Scientist: This site on the bacterial ribonuclease P protein component mixes leucine side chains with glycine-containing loops, so a binder faces both greasy surface and polar backbone. How should a 92-residue minibinder meet them?

The target is MPVWHPEIMAGGACFPRRARLTGRNAFADVFAQPIKSSDRQFTVLARANLLGYPRLGLAISRKVAKSAVARNRIKRVVRESFRYHQLEIGGLDCVVMGRAGLAEQDSAVLFTALQRHWRKLAGSCVPS

The starting binder is SEEERNSPTGKPLRRFLALAKAIKDKKQKVDILKNFLSLFEAFPGKTKLERRVRIKALKRLKRLLKKAGDSPEIKELVKRADALIKKLEAMN

Computed backbone of the complex, before any changes:
Amino acid sequence: MPVWHPEIMAGGACFPRRARLTGRNAFADVFAQPIKSSDRQFTVLARANLLGYPRLGLAISRKVAKSAVARNRIKRVVRESFRYHQLEIGGLDCVVMGRAGLAEQDSAVLFTALQRHWRKLAGSCVPS
Amino acid sequence: SEEERNSPTGKPLRRFLALAKAIKDKKQKVDILKNFLSLFEAFPGKTKLERRVRIKALKRLKRLLKKAGDSPEIKELVKRADALIKKLEAMN
Repeated sequence: MPVWHPEIMAGGACFPRRARLTGRNAFADVFAQPIKSSDRQFTVLARANLLGYPRLGLAISRKVAKSAVARNRIKRVVRESFRYHQLEIGGLDCVVMGRAGLAEQDSAVLFTALQRHWRKLAGSCVPS
Repeated sequence: SEEERNSPTGKPLRRFLALAKAIKDKKQKVDILKNFLSLFEAFPGKTKLERRVRIKALKRLKRLLKKAGDSPEIKELVKRADALIKKLEAMN
């Protein structure tokens, strides 16, 4: 099983501006009827889109990670994980929220947890 | 095979292509397939199994593009899909 690497998909692993879930309406759409995956580190919400590529929104509060350094580390790990798994995530709009104790976990643990979340969400958001 | 069907990528790919197949608006279908093809080009797969799963999905994507029409844009997308299939096959 692969361990977290900060530079996994060089050249092809862009996180373009279009893949950013921005604006109140885009977040609200995900929150309205999400598929959910949770563990001790994260709650990840997802909703199918019709774009052909995934989008990512981050909701890492100060209550979850007090210092700016800690929040930046967590956001970087989430963005790197998202970037690496874009094909697997596919046409999903995702919102990643942190849970208590998140800041105390190693980046490799967080990356592995996110991988499990992407796989679960990708398998659950099936058009019937 | 069952290993291919159960791979971490196989199920999501089949799900997305089924969604794309159901789209009635040809322009929207082509745009979605174009975007998805770009993801395949960026993520060619690290293992022989992953590449085989991608090849099967790309062949289905190509069929969906051809069914959507024969415009210059569609012909170019089909060429891109074929080039990627050949690239993945050469890596196996």

Colleague: We can compare each step with the reference, the best design so far. Every structure and outcome here is computed, not measured.

Scientist: Does the binder replacement Phe36→Tyr push affinity up or down?

Colleague: Far up, by prediction, and it becomes the reference. Tyr36 keeps the contact with target Leu87 and adds a hydrogen bond to target Gly52. That bond joins two backbones, so the new hydroxyl does not directly explain the gain.

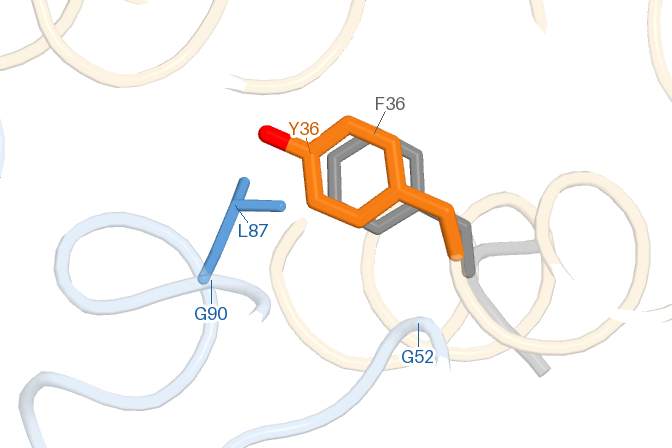
Phe36→Tyr near target Gly52, Leu87 and Gly90, with the old side chain gray, the new orange and target residues blue. Each close-up shows one of several predicted models, with close polar atoms joined by dashes; the text follows the consensus of the predictions, so the two can differ.

Scientist: Does Asn35→Val + Tyr36→His + Phe43→Ile favour binding?

Colleague: It strongly disfavours predicted binding, and no reliable complex emerges. Valine lacks the amide with which Asn35 can bond to the target's Leu51 backbone, and isoleucine removes the ring lying against target Tyr84, Gln86 and Leu87. Any of the three replacements could be responsible.

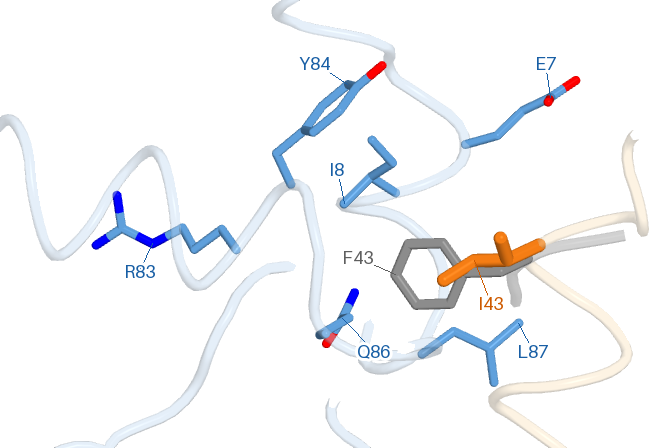
Phe43→Ile near target Tyr84, Gln86 and Leu87.

Scientist: Is Pro12→Ser + Phe16→Asp + Tyr36→Ile a help or a hindrance?

Colleague: A large predicted help, and all three carry forward. Where proline and phenylalanine only touched the target, Ser12 hydrogen-bonds to its backbone at Glu88 and Ile89, and Asp16 at Gly91. Ile36 rests on target Gly52 without the earlier bond. Small polar groups plausibly suit this exposed backbone, though no replacement earns the credit alone.

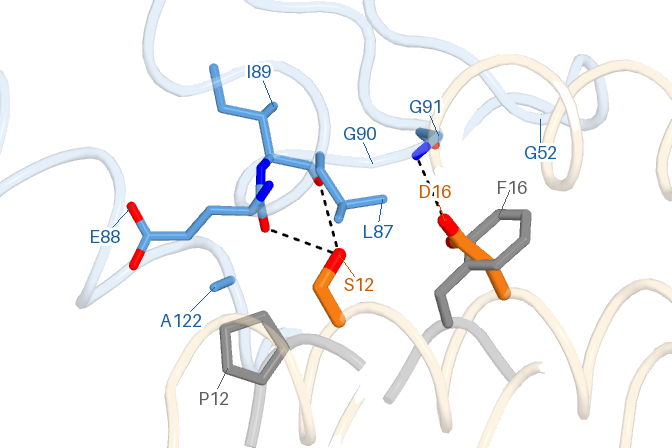
Pro12→Ser and Phe16→Asp near target Glu88, Ile89 and Gly91.

Scientist: Would Ile32→Ser + Phe40→Met + Lys46→Asp bind less well than the reference?

Colleague: No, it is expected to bind better, and becomes the reference. Position 32 trades packing against target Leu50 and Leu51 for a hydrogen bond to the Leu50 backbone. Flexible Met40 settles against target Leu87, which phenylalanine only grazed. Position 46 makes no lasting contact either way.

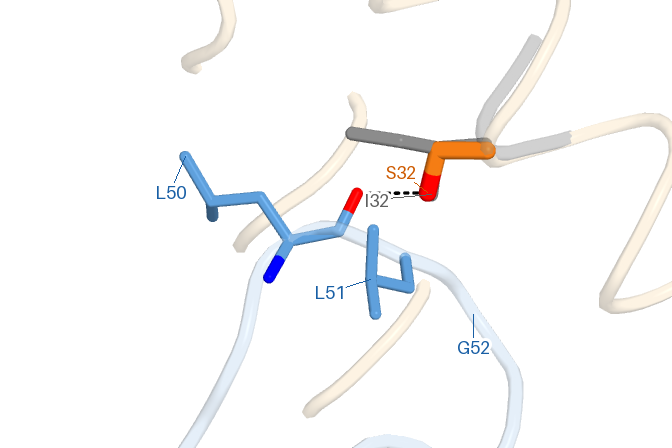
Ile32→Ser near target Leu50, Leu51 and Gly52.

Scientist: Which way does Asp16→Asn + Asn35→Phe + Leu39→Thr move affinity?

Colleague: Far down in the prediction, with no dependable placement. In the reference, Asn35 hydrogen-bonds to the target's Arg18 and Leu51 backbone, which a phenyl ring cannot do. Threonine also offers less nonpolar surface than Leu39 to target Tyr53, Gln86 and Leu87.

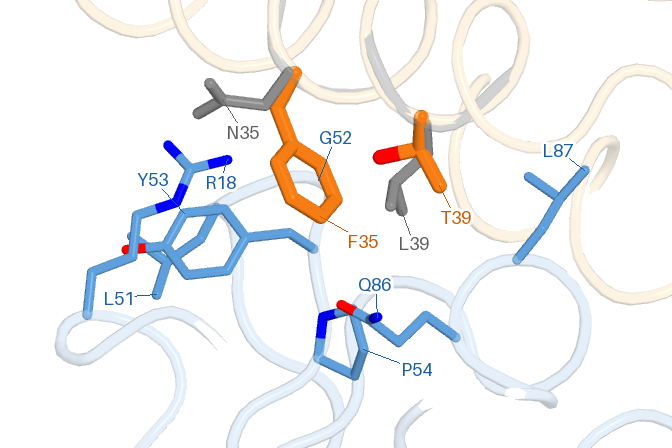
Asn35→Phe and Leu39→Thr overlaid on the reference pose, near target Arg18, Leu51 and Tyr53.

Scientist: Does Leu19→Ile favour or disfavour binding?

Colleague: Neither, as modelled, so Leu19 stays. Both isomers touch target Leu50, which seems indifferent to where the side chain branches.

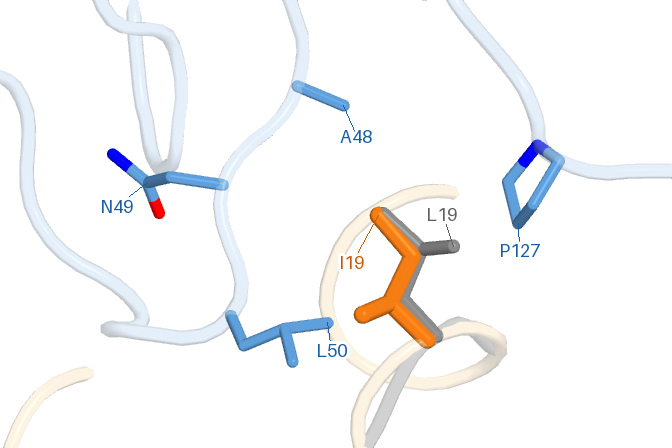
Leu19→Ile near target Leu50 and Pro127.

Scientist: Your verdict on Pro8→Glu + Asn35→Trp + Phe43→Trp?

Colleague: A major predicted hindrance, leaving the pose uncertain. The proline touching target Glu88 and Arg119 goes, as does the Asn35 amide, and two bulky indoles may be hard to accommodate.

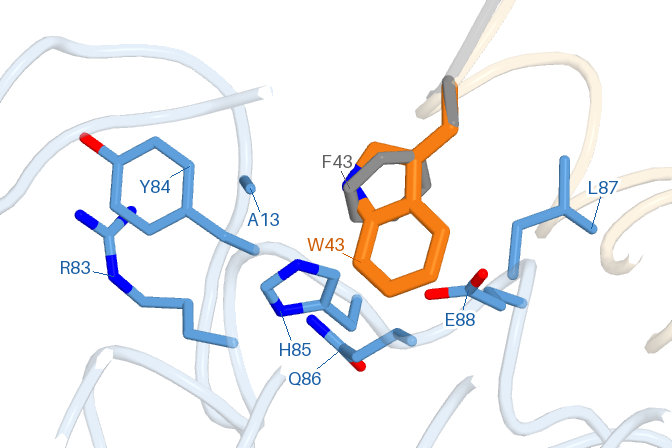
Phe43→Trp overlaid on the reference pose, near target Ala13, Tyr84 and Leu87.

Scientist: Would Asp16→Ser weaken binding?

Colleague: No, predicted binding is about the same, and Asp16 stays. Serine keeps the bond to the target's Gly91 backbone, while binder Ser12 gains backbone partners. The negative charge appears dispensable.

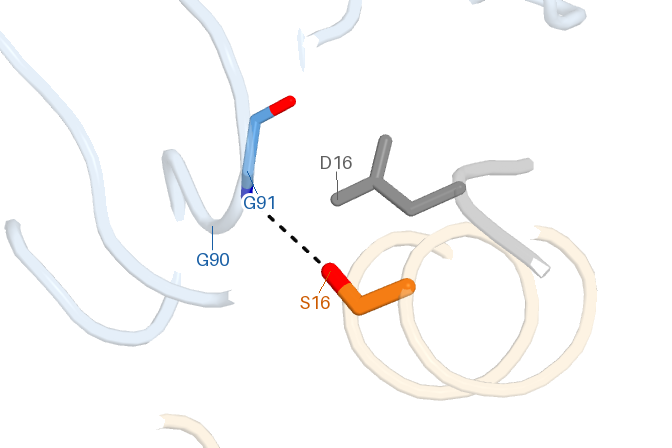
Asp16→Ser near target Gly90 and Gly91.

Scientist: Does Met40→Ile raise or lower affinity?

Colleague: Neither, the prediction suggests, so Met40 remains. Isoleucine only brushes target Leu87, implying that methionine's closer contact contributes little.

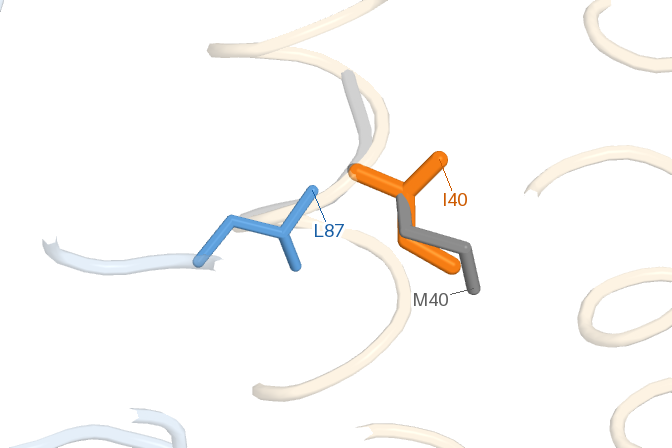
Met40→Ile near target Leu87.

Scientist: Is Arg15→Asn + Ile23→Met + Phe43→Trp favourable?

Colleague: It is computed to be highly unfavourable. Arg15 bonds to the target's Ile89 backbone and lies against its Leu92 and Cys125, whereas the shorter asparagine bonds only to the Cys125 backbone. Trp43 swaps target Gln86 for His85. Position 23 still touches target Leu50, but binder Ser32 loses its bond there. The cost may be shared.

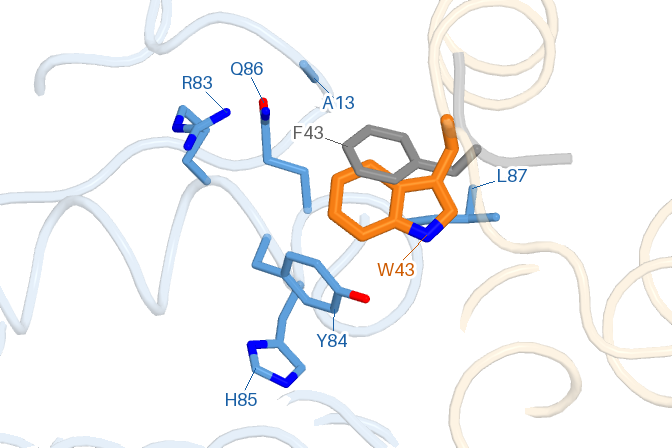
Phe43→Trp near target Tyr84, His85 and Gln86.

Scientist: Does Ser32→Glu + Asn35→Phe + Leu39→Tyr help or hinder?

Colleague: It greatly hinders predicted binding, and the binder finds no convincing position. All three side chains grow beside the target loop from Leu50 to Tyr53, perhaps crowding it while sacrificing hydrogen bonds.

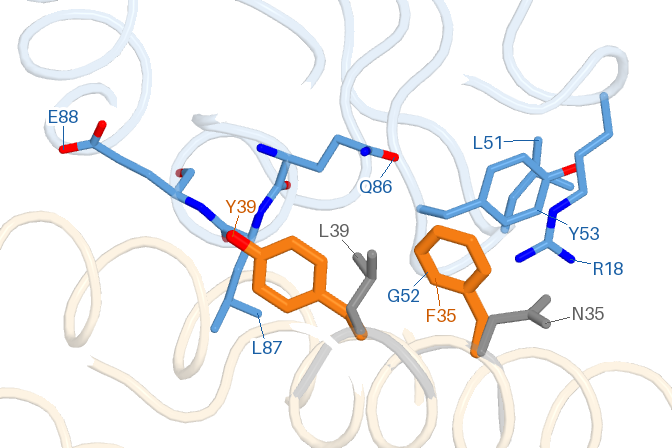
Asn35→Phe and Leu39→Tyr overlaid on the reference pose, near target Arg18, Tyr53 and Leu87.

Scientist: Would Asp16→Glu + Ile36→Lys + Arg54→Phe bind less well?

Colleague: Yes, far less well by prediction, with no trustworthy contacts to inspect. Arg54 hardly reaches the target, while Ile36 sits against its Gly52, where lysine might bury a charge. The longer Glu16 could also misplace the bond to target Gly91.

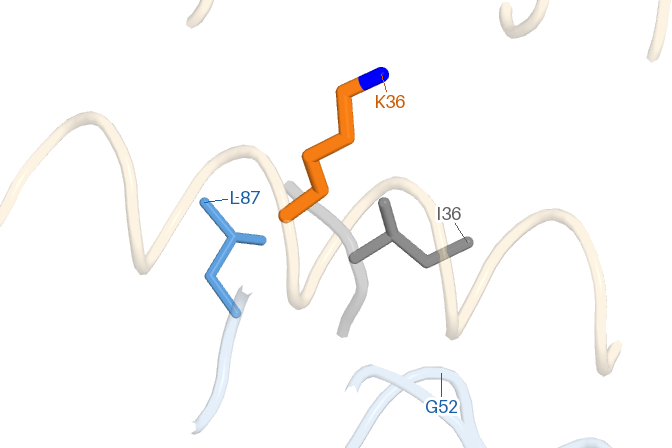
Ile36→Lys overlaid on the reference pose, near target Gly52 and Leu87.

Scientist: Up or down for Thr9→Leu + Ser12→Val + Met40→Val?

Colleague: Computed affinity goes sharply down. Leu9 still touches target Leu87, while Val40 scarcely does. Val12 meets target Glu88 and Ala122 but loses serine's bond to the Glu88 backbone. Since loosening position 40 alone is tolerated, the missing serine hydroxyl is a reasonable suspect.

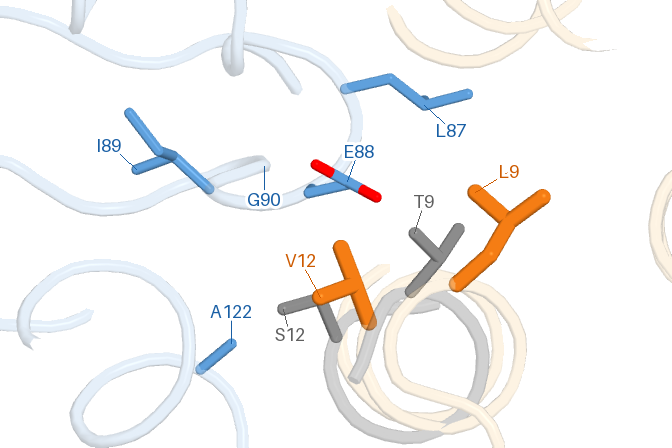
Ser12→Val and Thr9→Leu near target Leu87, Glu88 and Ala122.

Scientist: Does Thr9→Lys + Ser12→Leu + Leu19→His favour the interaction?

Colleague: It heavily disfavours modelled binding, and no clear arrangement results. Position 12 again loses its hydroxyl, while lysine and histidine bring more polar groups toward target Leu87 and Leu50, probably a poor match.

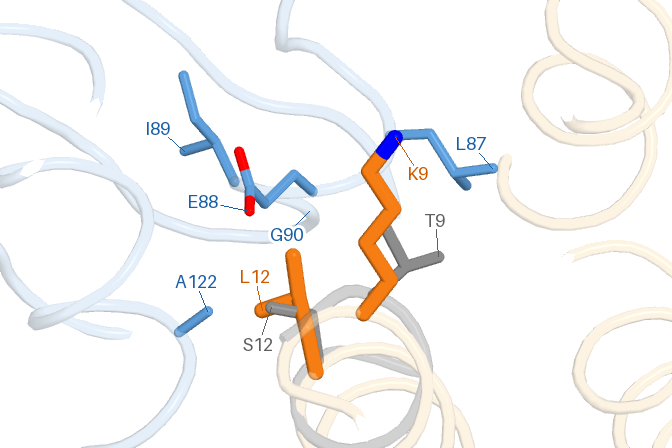
Ser12→Leu and Thr9→Lys overlaid on the reference pose, near target Leu87 and Glu88.

Scientist: How do you judge Ile23→Trp + Leu39→Asp + Phe43→Tyr?

Colleague: A predicted hindrance. Trp23 and Tyr43 add hydrogen bonds to the target backbone at Leu50 and Arg83, but binder Ser32 loses its own. Asp39 merely skims the target's Tyr53 and Leu87, which leucine covered. Lost nonpolar packing may outweigh the new bonds.

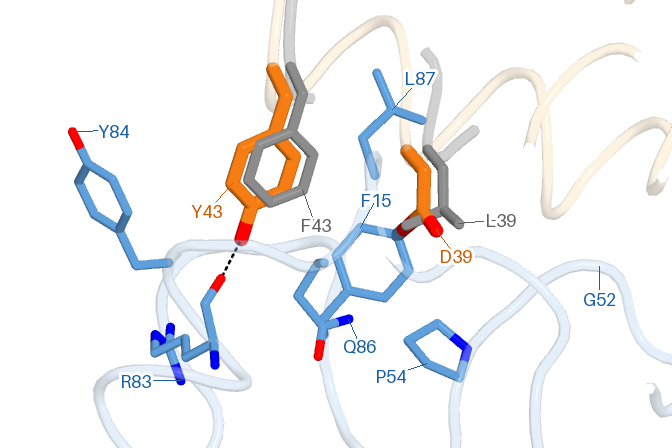
Phe43→Tyr and Leu39→Asp near target Arg83, Gln86 and Leu87.

Scientist: Would Arg15→Met + Leu39→Gly + Phe43→Met fall short of the reference?

Colleague: Yes, far short in predicted binding, without a credible pose. The guanidinium of Arg15 disappears, along with the leucine and ring that cover target Leu87. Glycine may also loosen the binder's helix.

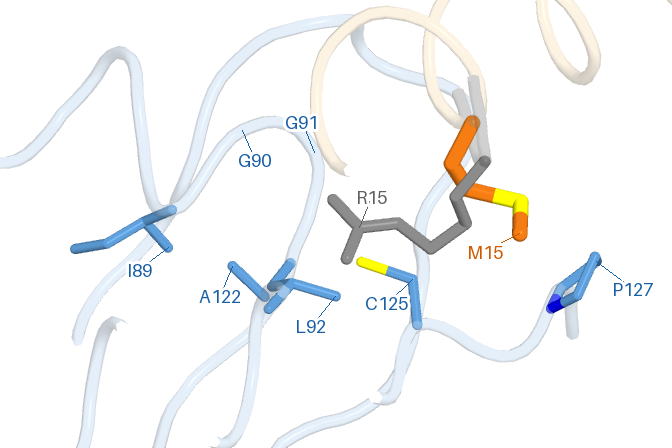
Arg15→Met near target Ile89, Leu92 and Cys125.

Scientist: Where does Pro8→Glu + Arg15→Asn + Ile23→Val push affinity?

Colleague: Far down, as computed, and the placement is unresolved. Glu8 might repel target Glu88, asparagine lacks arginine's reach toward target Ile89, and valine offers target Leu50 less surface. These effects cannot be separated.

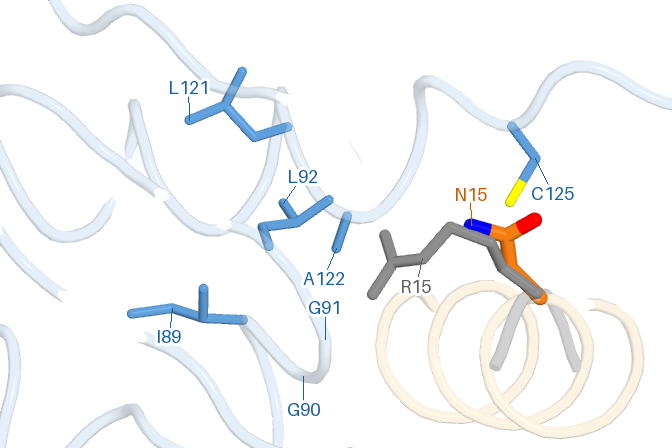
Arg15→Asn overlaid on the reference pose, near target Ile89, Leu92 and Cys125.

Scientist: Which design is best overall?

Colleague: The one from the fourth step, predicted to bind far better than the start. It carries Pro12→Ser + Phe16→Asp + Ile32→Ser + Phe36→Ile + Phe40→Met + Lys46→Asp.

Its sequence is SEEERNSPTGKSLRRDLALAKAIKDKKQKVDSLKNILSLMEAFPGDTKLERRVRIKALKRLKRLLKKAGDSPEIKELVKRADALIKKLEAMN

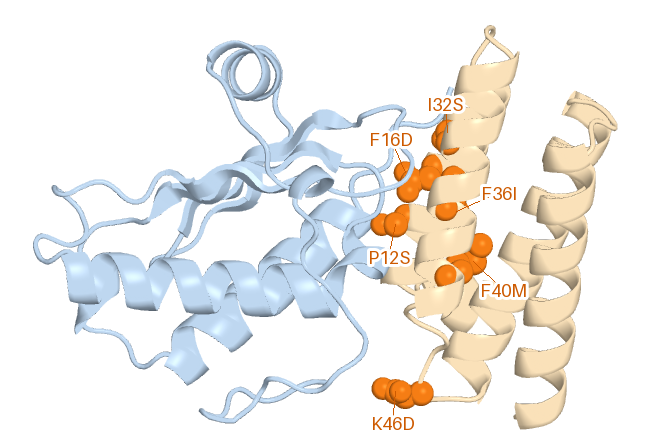
The final complex, with the target pale blue, the binder pale orange and side chains differing from the start as orange spheres.

Scientist: So what does this target want from a binder?

Colleague: The predictions favour small polar side chains that bond to its backbone: binder Ser12, Asp16 or Ser16, Ser32 and Asn35, with Arg15 supplying longer reach. They also favour nonpolar cover, with binder Leu39 and Phe43 around target Leu87, and binder Ile36 on target Gly52. Binder position 19 accepts leucine or isoleucine, and 40 methionine or isoleucine.

They argue against hydrophobic residues at binder positions 12 and 35, shortening Arg15, or giving up Leu39 or Phe43. Those warnings come from combined replacements, so each position's share remains an inference.